Researcher: What is the target, and where does the antibody sit on it?

Modeller: It is a PIN domain-containing protein from Moraxella nonliquefaciens. The site is mostly helical, with some adjoining loops. The binding effects described here are predictions from modelled interfaces, not measurements.

Researcher: The target sequence is: MYLLDTHIVIWLAQEPQKLNERLKALPLNKSIKVYFSTVNLWEVTIKKALGKADFDIDVKLLYQHLIENWYVQLPVLSRHCLLVQNLPLYHKDPFDKLIIAQTMSENFTLITKDTIISQYPNLKLF

The starting antibody Fv is: VH: EVQLVESGGGLVKPGGSLRLSCAASGYDIKEHSIHWVRQAPGKGLEWIGYIFPAFNNIHYNEKFKTRFTISVDKAKNSAYLQMNSLRAEDTAVYYCTRAVIRSTIFGYWGQGTLVTVSS VL: DIQMTQSPSSLSASVGDRVTITCRASEDIYDNLAWYQQKPGKVPKLLIYDADTLQTGVPSRFSGTGSGTDYTLTISSLQPEDVATYFCQQYSPYSSTFGQGTKLEIK

This is the structural model for those sequences.
């Protein structure tokens, strides 16, 4: 099972040519679930309001695109939030921390381009 | 109420071109994928391709990719199928469809527009 | 590409009969299968998706079963208004293939 980080979510909608074809084909296999987090949507909303260039996307349309392309929503649960306190302090961004915590809590594989991610012990990467 | 209305069909000679229109009402076209499907007389259904209008994500059946082009006009709430280099085997009723649940599960269909390719 | 083969190509049955139509995929399609009804002179109508889920507003006499490569549409008690051609469809996010159709008539 896989979880997308927020930049991957945005690229799937706006710039799918930047992504590996094997990544884009994952949802075709019904035995595999590829999740996006409600944190992804929240991060886009916040950073768009702050005027961040990479986040200039309509969040409602992003959500619709994810559902139409067979991605599954992962809600934030208390166990995800609580696990954040146990993470090493490699990331400052609270959105990245929570996505990493969700990935570890659910024993998923994270799909990301973030190179700092390799420093986390016991985190599965795509 | 979601409605899709095709137009622009007619008689065209082999090698000719035709543009079909799909006017959507009851929803904002940029929020859902729009698909084109055709049915030759007395034959089954054949999927042509789709667009997700909000992000201009377009996919084609390889069979049509070089001759057919899908586009949208978000302001007119309409999708289009541009067909070039038409052949006799392209004679069919052309439908626009909108998915329900997920992409390519077709719950909303237009009434279709007939394209006849004949000398 | 995935090929979809329906059988029979046509059949006749009496009102009240149980009718079955089968659809075979050239490879496993993981229950990504829909059934459509097309009445004469009308547009296709979605009946069933995900192999066994009945679309809203479709009569409960219609049902779907199957897995892997073999799928079945069943009409438990045939009604006069069920005269139609029935199509199966395999689907993915970016592509689709339809079966050739099964024409159902009343005796």
């Amino acid at each position: 099972m896989y979880l997308l980080d927020t930049h991957i979510v945005i690229w799937l909608a706006q710039e799918p040519q930047k992504l590996n074809e094997r990544l884009k084909a994952l949802p075709l296999n019904k035995s595999i679930k590829v999740y996006f987090s409600t944190v992804n949507l929240w991060e886009v909303t916040i950073k768009k309001a702050l005027g961040k260039a990479d986040f200039d996307i309509d969040v409602k349309l992003l959500y619709q695109h994810l559902i139409e392309n067979w991605y599954v929503q992962l809600p934030v649960l208390s166990r995800h939030c609580l696990l954040v306190q146990n993470l090493p302090l490699y990331h400052k961004d609270p959105f990245d921390k929570l996505i990493i915590a969700q990935t570890m809590s659910e024993n998923f594989t994270l799909i990301t381009k973030d190179t700092i991610i390799s420093q986390y012990p016991n985190l599965k990467l795509f | 109420e979601v409605q899709l209305v095709e137009s622009g069909g007619g008689l065209v000679k082999p090698g000719g071109s035709l543009r079909l229109s799909c006017a959507a009402s009851g929803y904002d076209i940029k929020e859902h994928s729009i698909h084109w499907v055709r049915q030759a007389p007395g034959k089954g259904l054949e999927w042509i391709g789709y667009i997700f209008p909000a992000f201009n994500n377009i996919h084609y059946n390889e069979k049509f990719k070089t001759r057919f082009t899908i586009s949208v006009d978000k302001a007119k709430n309409s999708a289009y199928l541009q067909m070039n280099s038409l052949r006799a085997e392209d004679t069919a009723v052309y439908y626009c469809t909108r998915a329900v649940i997920r992409s390519t599960i077709f719950g909303y269909w237009g009434q279709g527009t007939l394209v006849t390719v004949s000398s | 590409d995935i090929q979809m083969t329906q059988s029979p190509s046509s059949l006749s049955a009496s009102v009240g009969d149980r009718v079955t139509i089968t659809c075979r995929a050239s490879e496993d399609i993981y229950d990504n299968l829909a059934w459509y009804q097309q009445k004469p002179g009308k547009v296709p109508k979605l009946l069933i998706y995900d192999a066994d889920t009945l679309q809203t507003g479709v009569p409960s006499r219609f049902s779907g079963t199957g897995s892997g490569t073999d799928y079945t549409l069943t009409i438990s008690s045939l009604q006069p208004e069920d005269v139609a051609t029935y199509f199966c469809q395999q689907y993915s996010p970016y592509s689709s293939t339809f079966g050739q159709g099964t024409k159902l008539e009343i005796k």

H: and L: mark the heavy and light chains, and target residues have no prefix. Numbering is sequential along each chain. The first candidate combines H:S103R in CDR-H3 with L:Y91I in CDR-L3. How does it fare?

Modeller: It is computed to be favorable and becomes the baseline. The serine meets E68 through a backbone hydrogen bond, whereas arginine forms a salt bridge there and also hydrogen-bonds to N69 and W70. Isoleucine lies against W70, as tyrosine does. The wider polar network may help, but neither substitution is isolated.

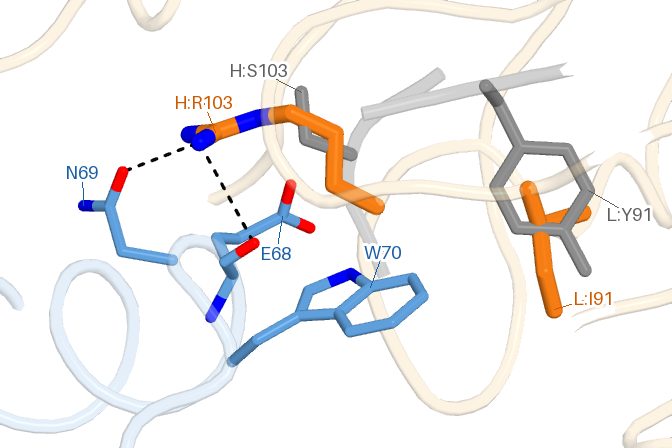
H:S103R and L:Y91I near E68, N69 and W70, with old side chains gray, new ones orange and target residues blue. Only one of the repeated predictions is pictured each time, with dashes for its possible hydrogen bonds; the text counts only contacts that most of the models share.

Researcher: What about H:K30M in CDR-H1 with H:F55N in CDR-H2?

Modeller: The pair is computed to be strongly unfavorable. H:F55 covers a largely hydrophobic patch of A13, Q14, I57, L61, L62 and H65, while asparagine offers only a hydrogen bond to H65. Methionine also loosens the contact with L61. Uncovering that patch is a plausible cost.

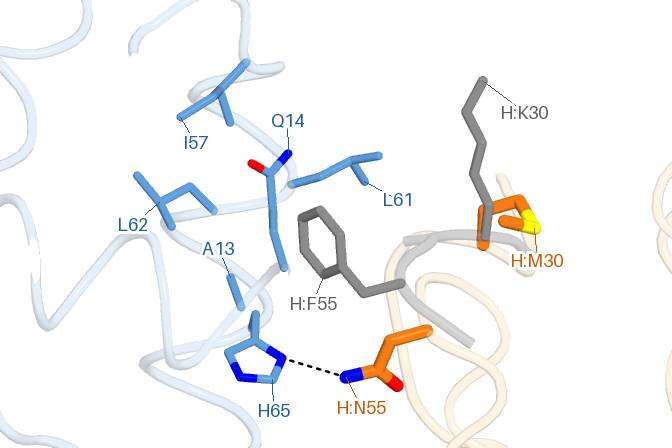
H:F55N and H:K30M beside A13, I57, L61, L62 and H65.

Researcher: And H:N57S in CDR-H2 with L:P93W in CDR-L3?

Modeller: This is computed to be highly unfavorable, and no reliable binding arrangement emerges. In the baseline, H:N57 only grazes H65 and N69, while L:P93 nestles among P27, L28, N69 and W70. Tryptophan may be too bulky there, though the new contacts are unknown.

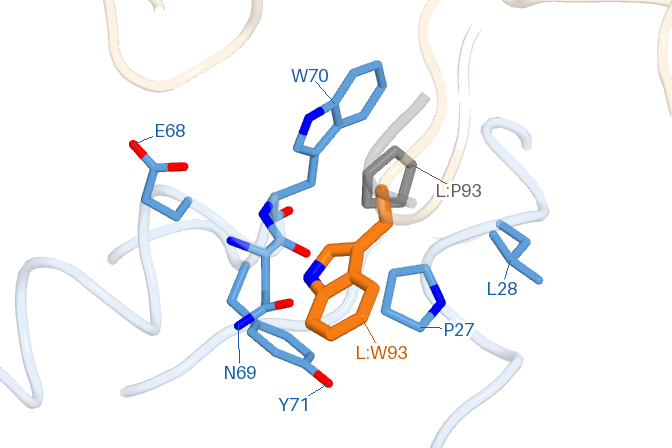
L:P93W overlaid on the earlier design's pose, near P27, L28, N69 and W70.

Researcher: What happens with H:E31N and H:H32L, both in CDR-H1?

Modeller: Together they are computed to be unfavorable. Asparagine keeps the contact with L61 but loses the salt bridge to K60. Leucine sets a nonpolar side chain against charged E68, which histidine only brushes. Either could contribute.

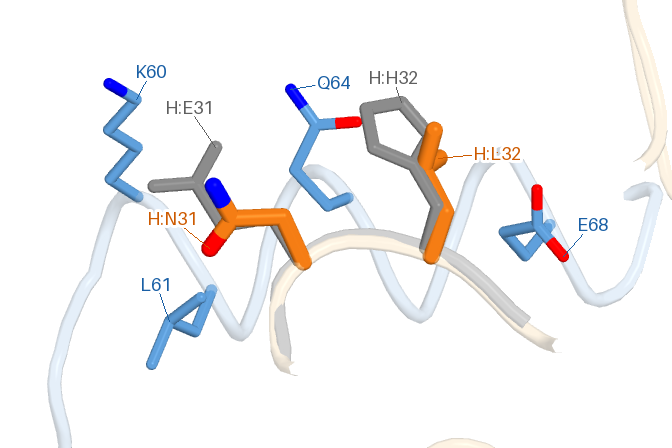
H:E31N and H:H32L with K60, L61, Q64 and E68.

Researcher: How about H:F52Y in CDR-H2 and H:R102K in CDR-H3?

Modeller: That candidate is computed to be unfavorable. Tyrosine adds hydrogen bonds to the backbone of L61 and H65 but gives up Q64. Lysine keeps the W70 contact, without arginine's close approach to the like charge of K30. These contacts don't readily explain the decline.

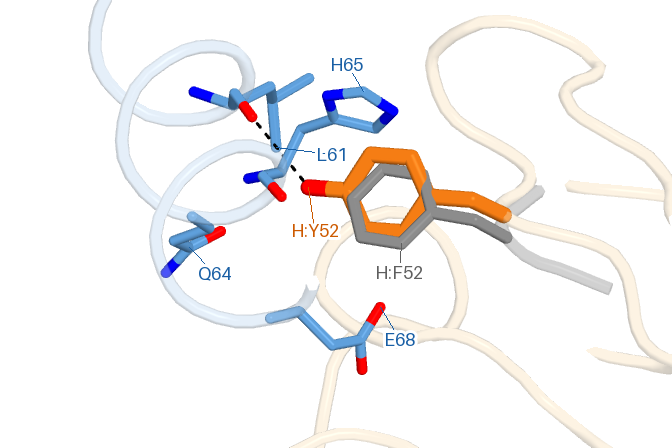
H:F52Y beside L61, Q64, H65 and E68.

Researcher: Suppose H:F55Y is paired with H:R102L.

Modeller: The effect is computed to be very unfavorable. Tyrosine retains most of the phenylalanine's patch and hydrogen-bonds to the backbone of D58 and L62. Leucine still touches W70, but H:R103 loses its bond to that residue. Burying a hydroxyl may cost more than its bonds repay, or losing H:R102 may matter.

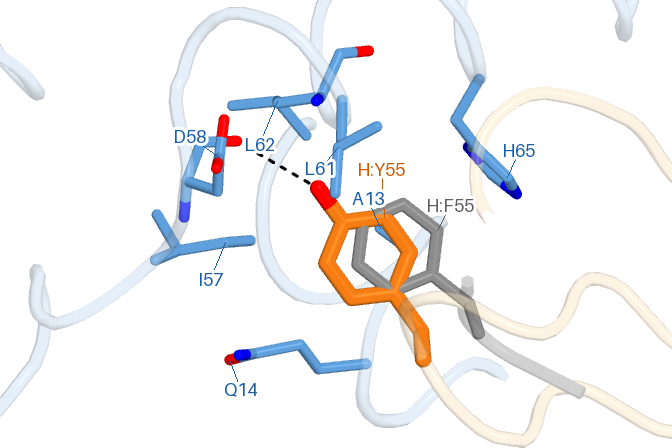
H:F55Y among A13, I57, D58, L61, L62 and H65.

Researcher: What do H:S33N in CDR-H1 and H:R103N do?

Modeller: They are computed to be favorable, and both join L:Y91I in the baseline. Where serine bonds only to E68, H:N33 holds E68 through a backbone bond and also reaches N69. H:N103 trades the salt bridge and N69 bond for backbone pairing with E68, keeping its W70 bond. H:Y50 gains a bond to N69, and H:N57 one to the L12 backbone. Amides both donate and accept hydrogen bonds, which may suit this polar stretch.

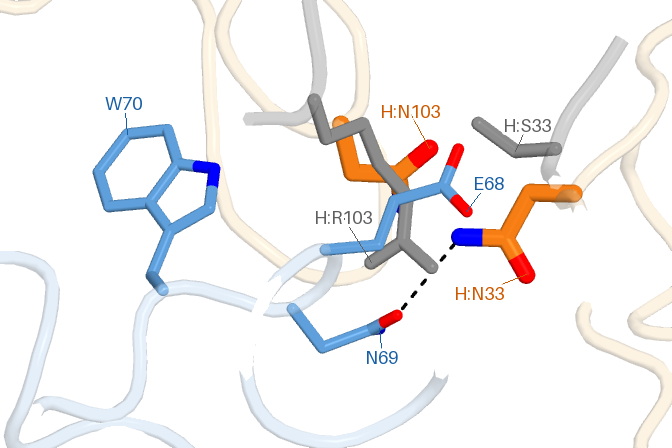
H:R103N and H:S33N alongside E68, N69 and W70.

Researcher: What if L:I91Y restores the tyrosine, alongside L:S92G?

Modeller: The combination is computed to be unfavorable. Either residue at L:91 touches W70, but glycine, with no side chain, largely lets go of L28. L:P93 loses L28 too, and H:N33 fits less closely against E68.

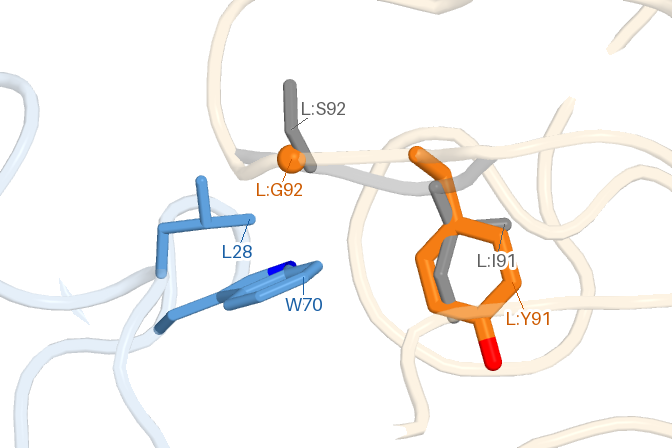
L:I91Y and L:S92G near L28 and W70.

Researcher: And H:N33V with H:Y50T in CDR-H2?

Modeller: These are computed to be markedly unfavorable. Valine keeps the backbone bond to E68, but its side chain cannot hydrogen-bond, and the shorter threonine makes no lasting target contact. Both bonds to N69 vanish, a likely reason for the drop.

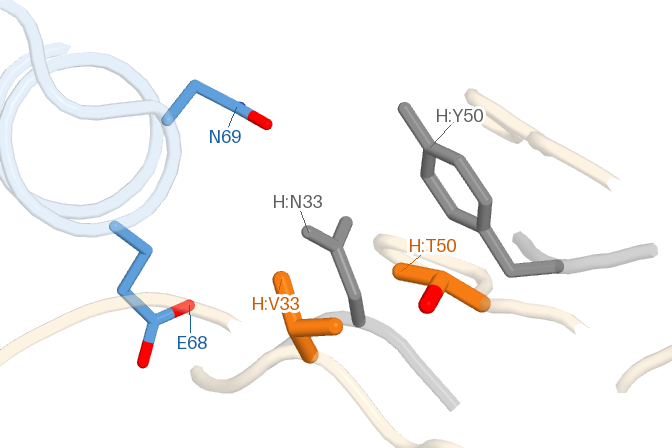
H:N33V and H:Y50T with E68 and N69.

Researcher: How does H:N57E fare with L:D31G in CDR-L1?

Modeller: It is computed to be strongly unfavorable. H:N57 bonds to H65 and the backbone of L12 and A13, whereas glutamate keeps only H65, perhaps because a carboxylate cannot donate to backbone carbonyls. Glycine weakens the contact with K30, and H:Y50 and L:P93 lose their N69 bonds.

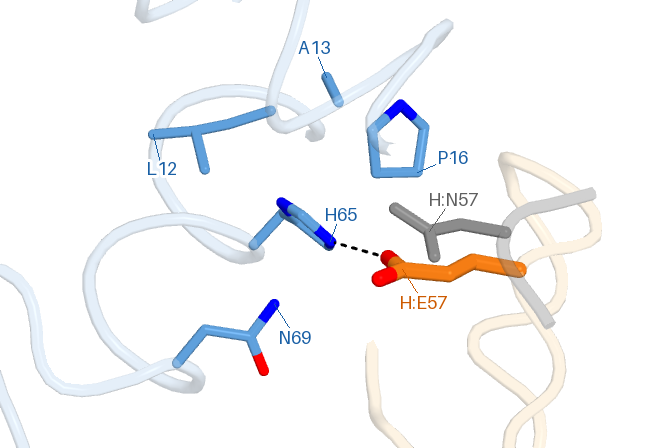
H:N57E near L12, A13 and H65.

Researcher: What about H:E31D with L:S92G?

Modeller: They are computed to be about neutral, so the baseline stays. The shorter aspartate loses the K60 salt bridge and only skims L61, and glycine again loosens from L28. Those contacts therefore seem dispensable. This also hints that L:I91Y is the costlier partner in the earlier glycine candidate.

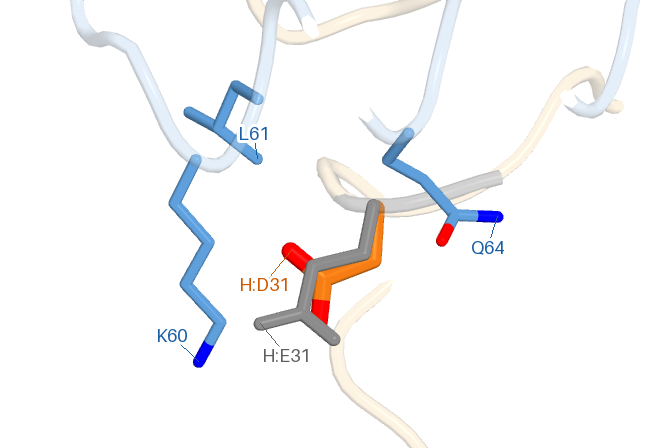
H:E31D beside K60, L61 and Q64.

Researcher: Take L:Y30F in CDR-L1 with L:P93A.

Modeller: The result is computed to be unfavorable. Phenylalanine shifts from the tyrosine's L28 and N29 to K30 and S31. Alanine keeps W70 but loses proline's contacts with P27 and L28 and its backbone bond to N69. Proline's compact, rigid ring may fit better than either a smaller or a larger residue.

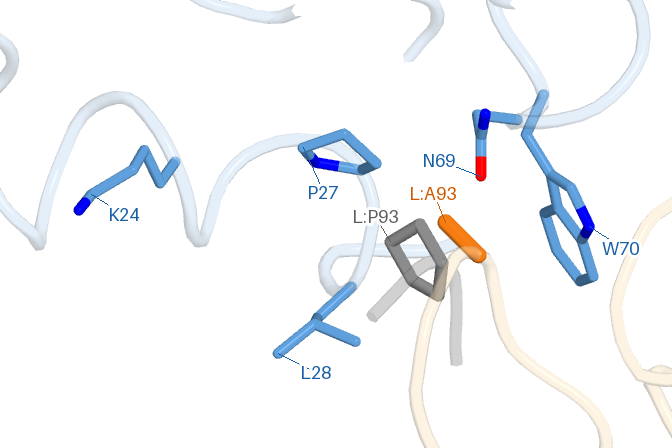
L:P93A near P27, L28, N69 and W70.

Researcher: And L:I91Y paired with L:S92T?

Modeller: This pairing is computed to be very unfavorable. The local W70 and L28 contacts persist, yet H:N33 loses its hold on E68 and N69. With tyrosine at L:91, threonine fares worse than glycine, so its branched side chain may disturb the fit.

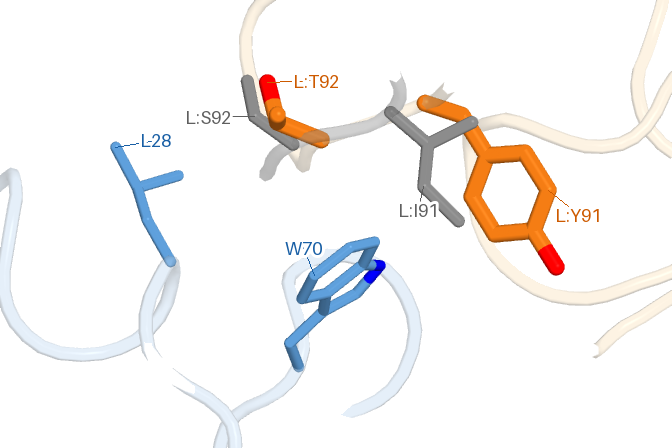
L:S92T and L:I91Y beside L28 and W70.

Researcher: What follows from H:F52I and L:D31Y?

Modeller: The change is computed to be highly unfavorable. Isoleucine still meets H65 and tyrosine still meets K30, so the local contacts explain little. Elsewhere, H:Y50 loses N69, H:N57 loses L12 and H:E31 loses L61, suggesting a wider shift.

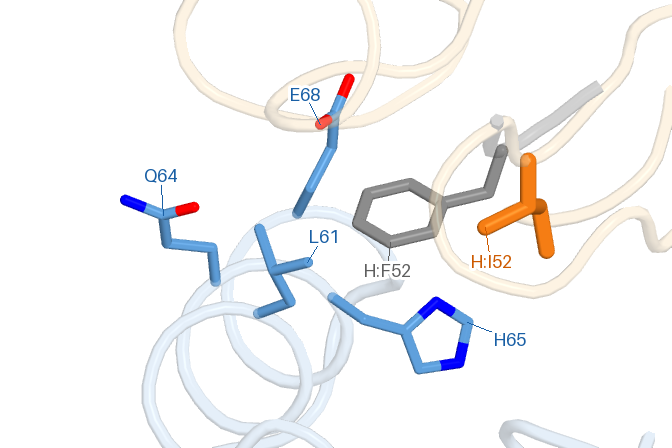
H:F52I with L61, Q64, H65 and E68.

Researcher: How about H:H32Y with L:S92T?

Modeller: Their joint effect is computed to be strongly unfavorable. The baseline histidine hydrogen-bonds to E68, which the larger tyrosine scarcely reaches. Threonine keeps L28, but H:N33 again loses its backbone bond to E68, and H:Y50 loses N69. Either substitution could be upsetting that network.

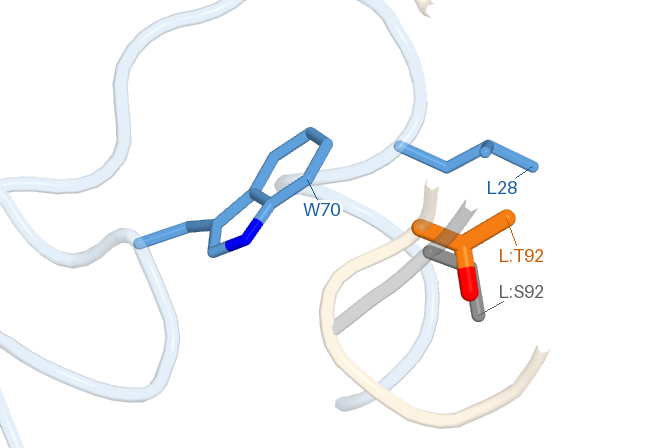
L:S92T near L28 and W70.

Researcher: And L:N32S in CDR-L1 with L:Y94F in CDR-L3?

Modeller: They are computed to be unfavorable. Serine preserves the asparagine's bond to the L28 backbone but loses W70. Phenylalanine stays against K24 but, lacking the hydroxyl, loses the bond and contact with Y71. Both losses may count.

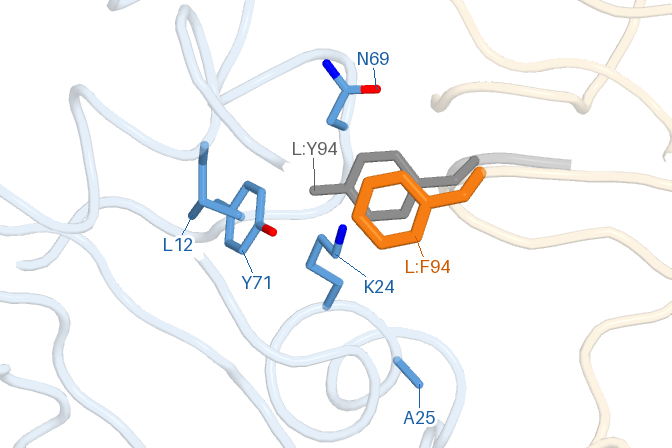
L:Y94F near K24 and Y71.

Researcher: Which design is best overall?

Modeller: The baseline carrying H:S33N, H:S103N and L:Y91I. Relative to the start it is computed to be far more favorable, with a confidently predicted interface.

Its sequence is: VH: EVQLVESGGGLVKPGGSLRLSCAASGYDIKEHNIHWVRQAPGKGLEWIGYIFPAFNNIHYNEKFKTRFTISVDKAKNSAYLQMNSLRAEDTAVYYCTRAVIRNTIFGYWGQGTLVTVSS VL: DIQMTQSPSSLSASVGDRVTITCRASEDIYDNLAWYQQKPGKVPKLLIYDADTLQTGVPSRFSGTGSGTDYTLTISSLQPEDVATYFCQQISPYSSTFGQGTKLEIK

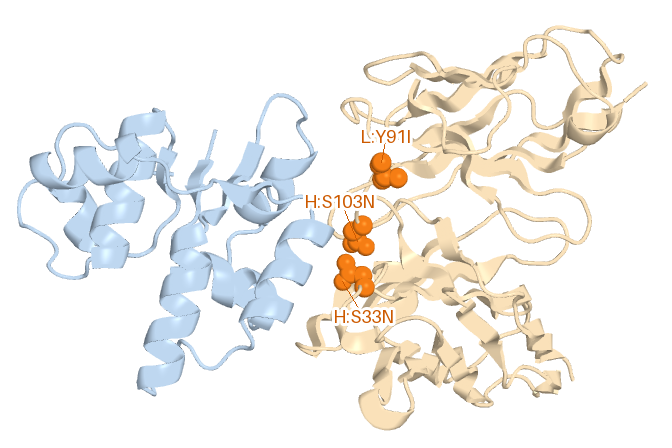
The final complex, with the target pale blue, the binder pale orange and side chains that differ from the start as orange spheres.

Researcher: What does this target want from a binder?

Modeller: The predictions favor a polar network around E68 and N69, supplied by asparagines at H:33 and H:103, histidine at H:32 and tyrosine at H:50. Beside it, they favor phenylalanine at H:55 over the hydrophobic patch, another at H:52 against H65, and a neutral amide at H:57 for the L12 and A13 backbone. Around L28 and W70, they favor isoleucine at L:91, a small unbranched residue at L:92, proline at L:93 and asparagine at L:32, with tyrosine at L:94 reaching Y71.

They lean against polar groups at H:55, an acid at H:57, threonine at L:92, bulk at L:93 and stripping away the bonds to N69. The K60 salt bridge looks optional, and extra hydrogen bonds do not guarantee a predicted gain. Because the substitutions come in pairs, these preferences at single positions remain inferences.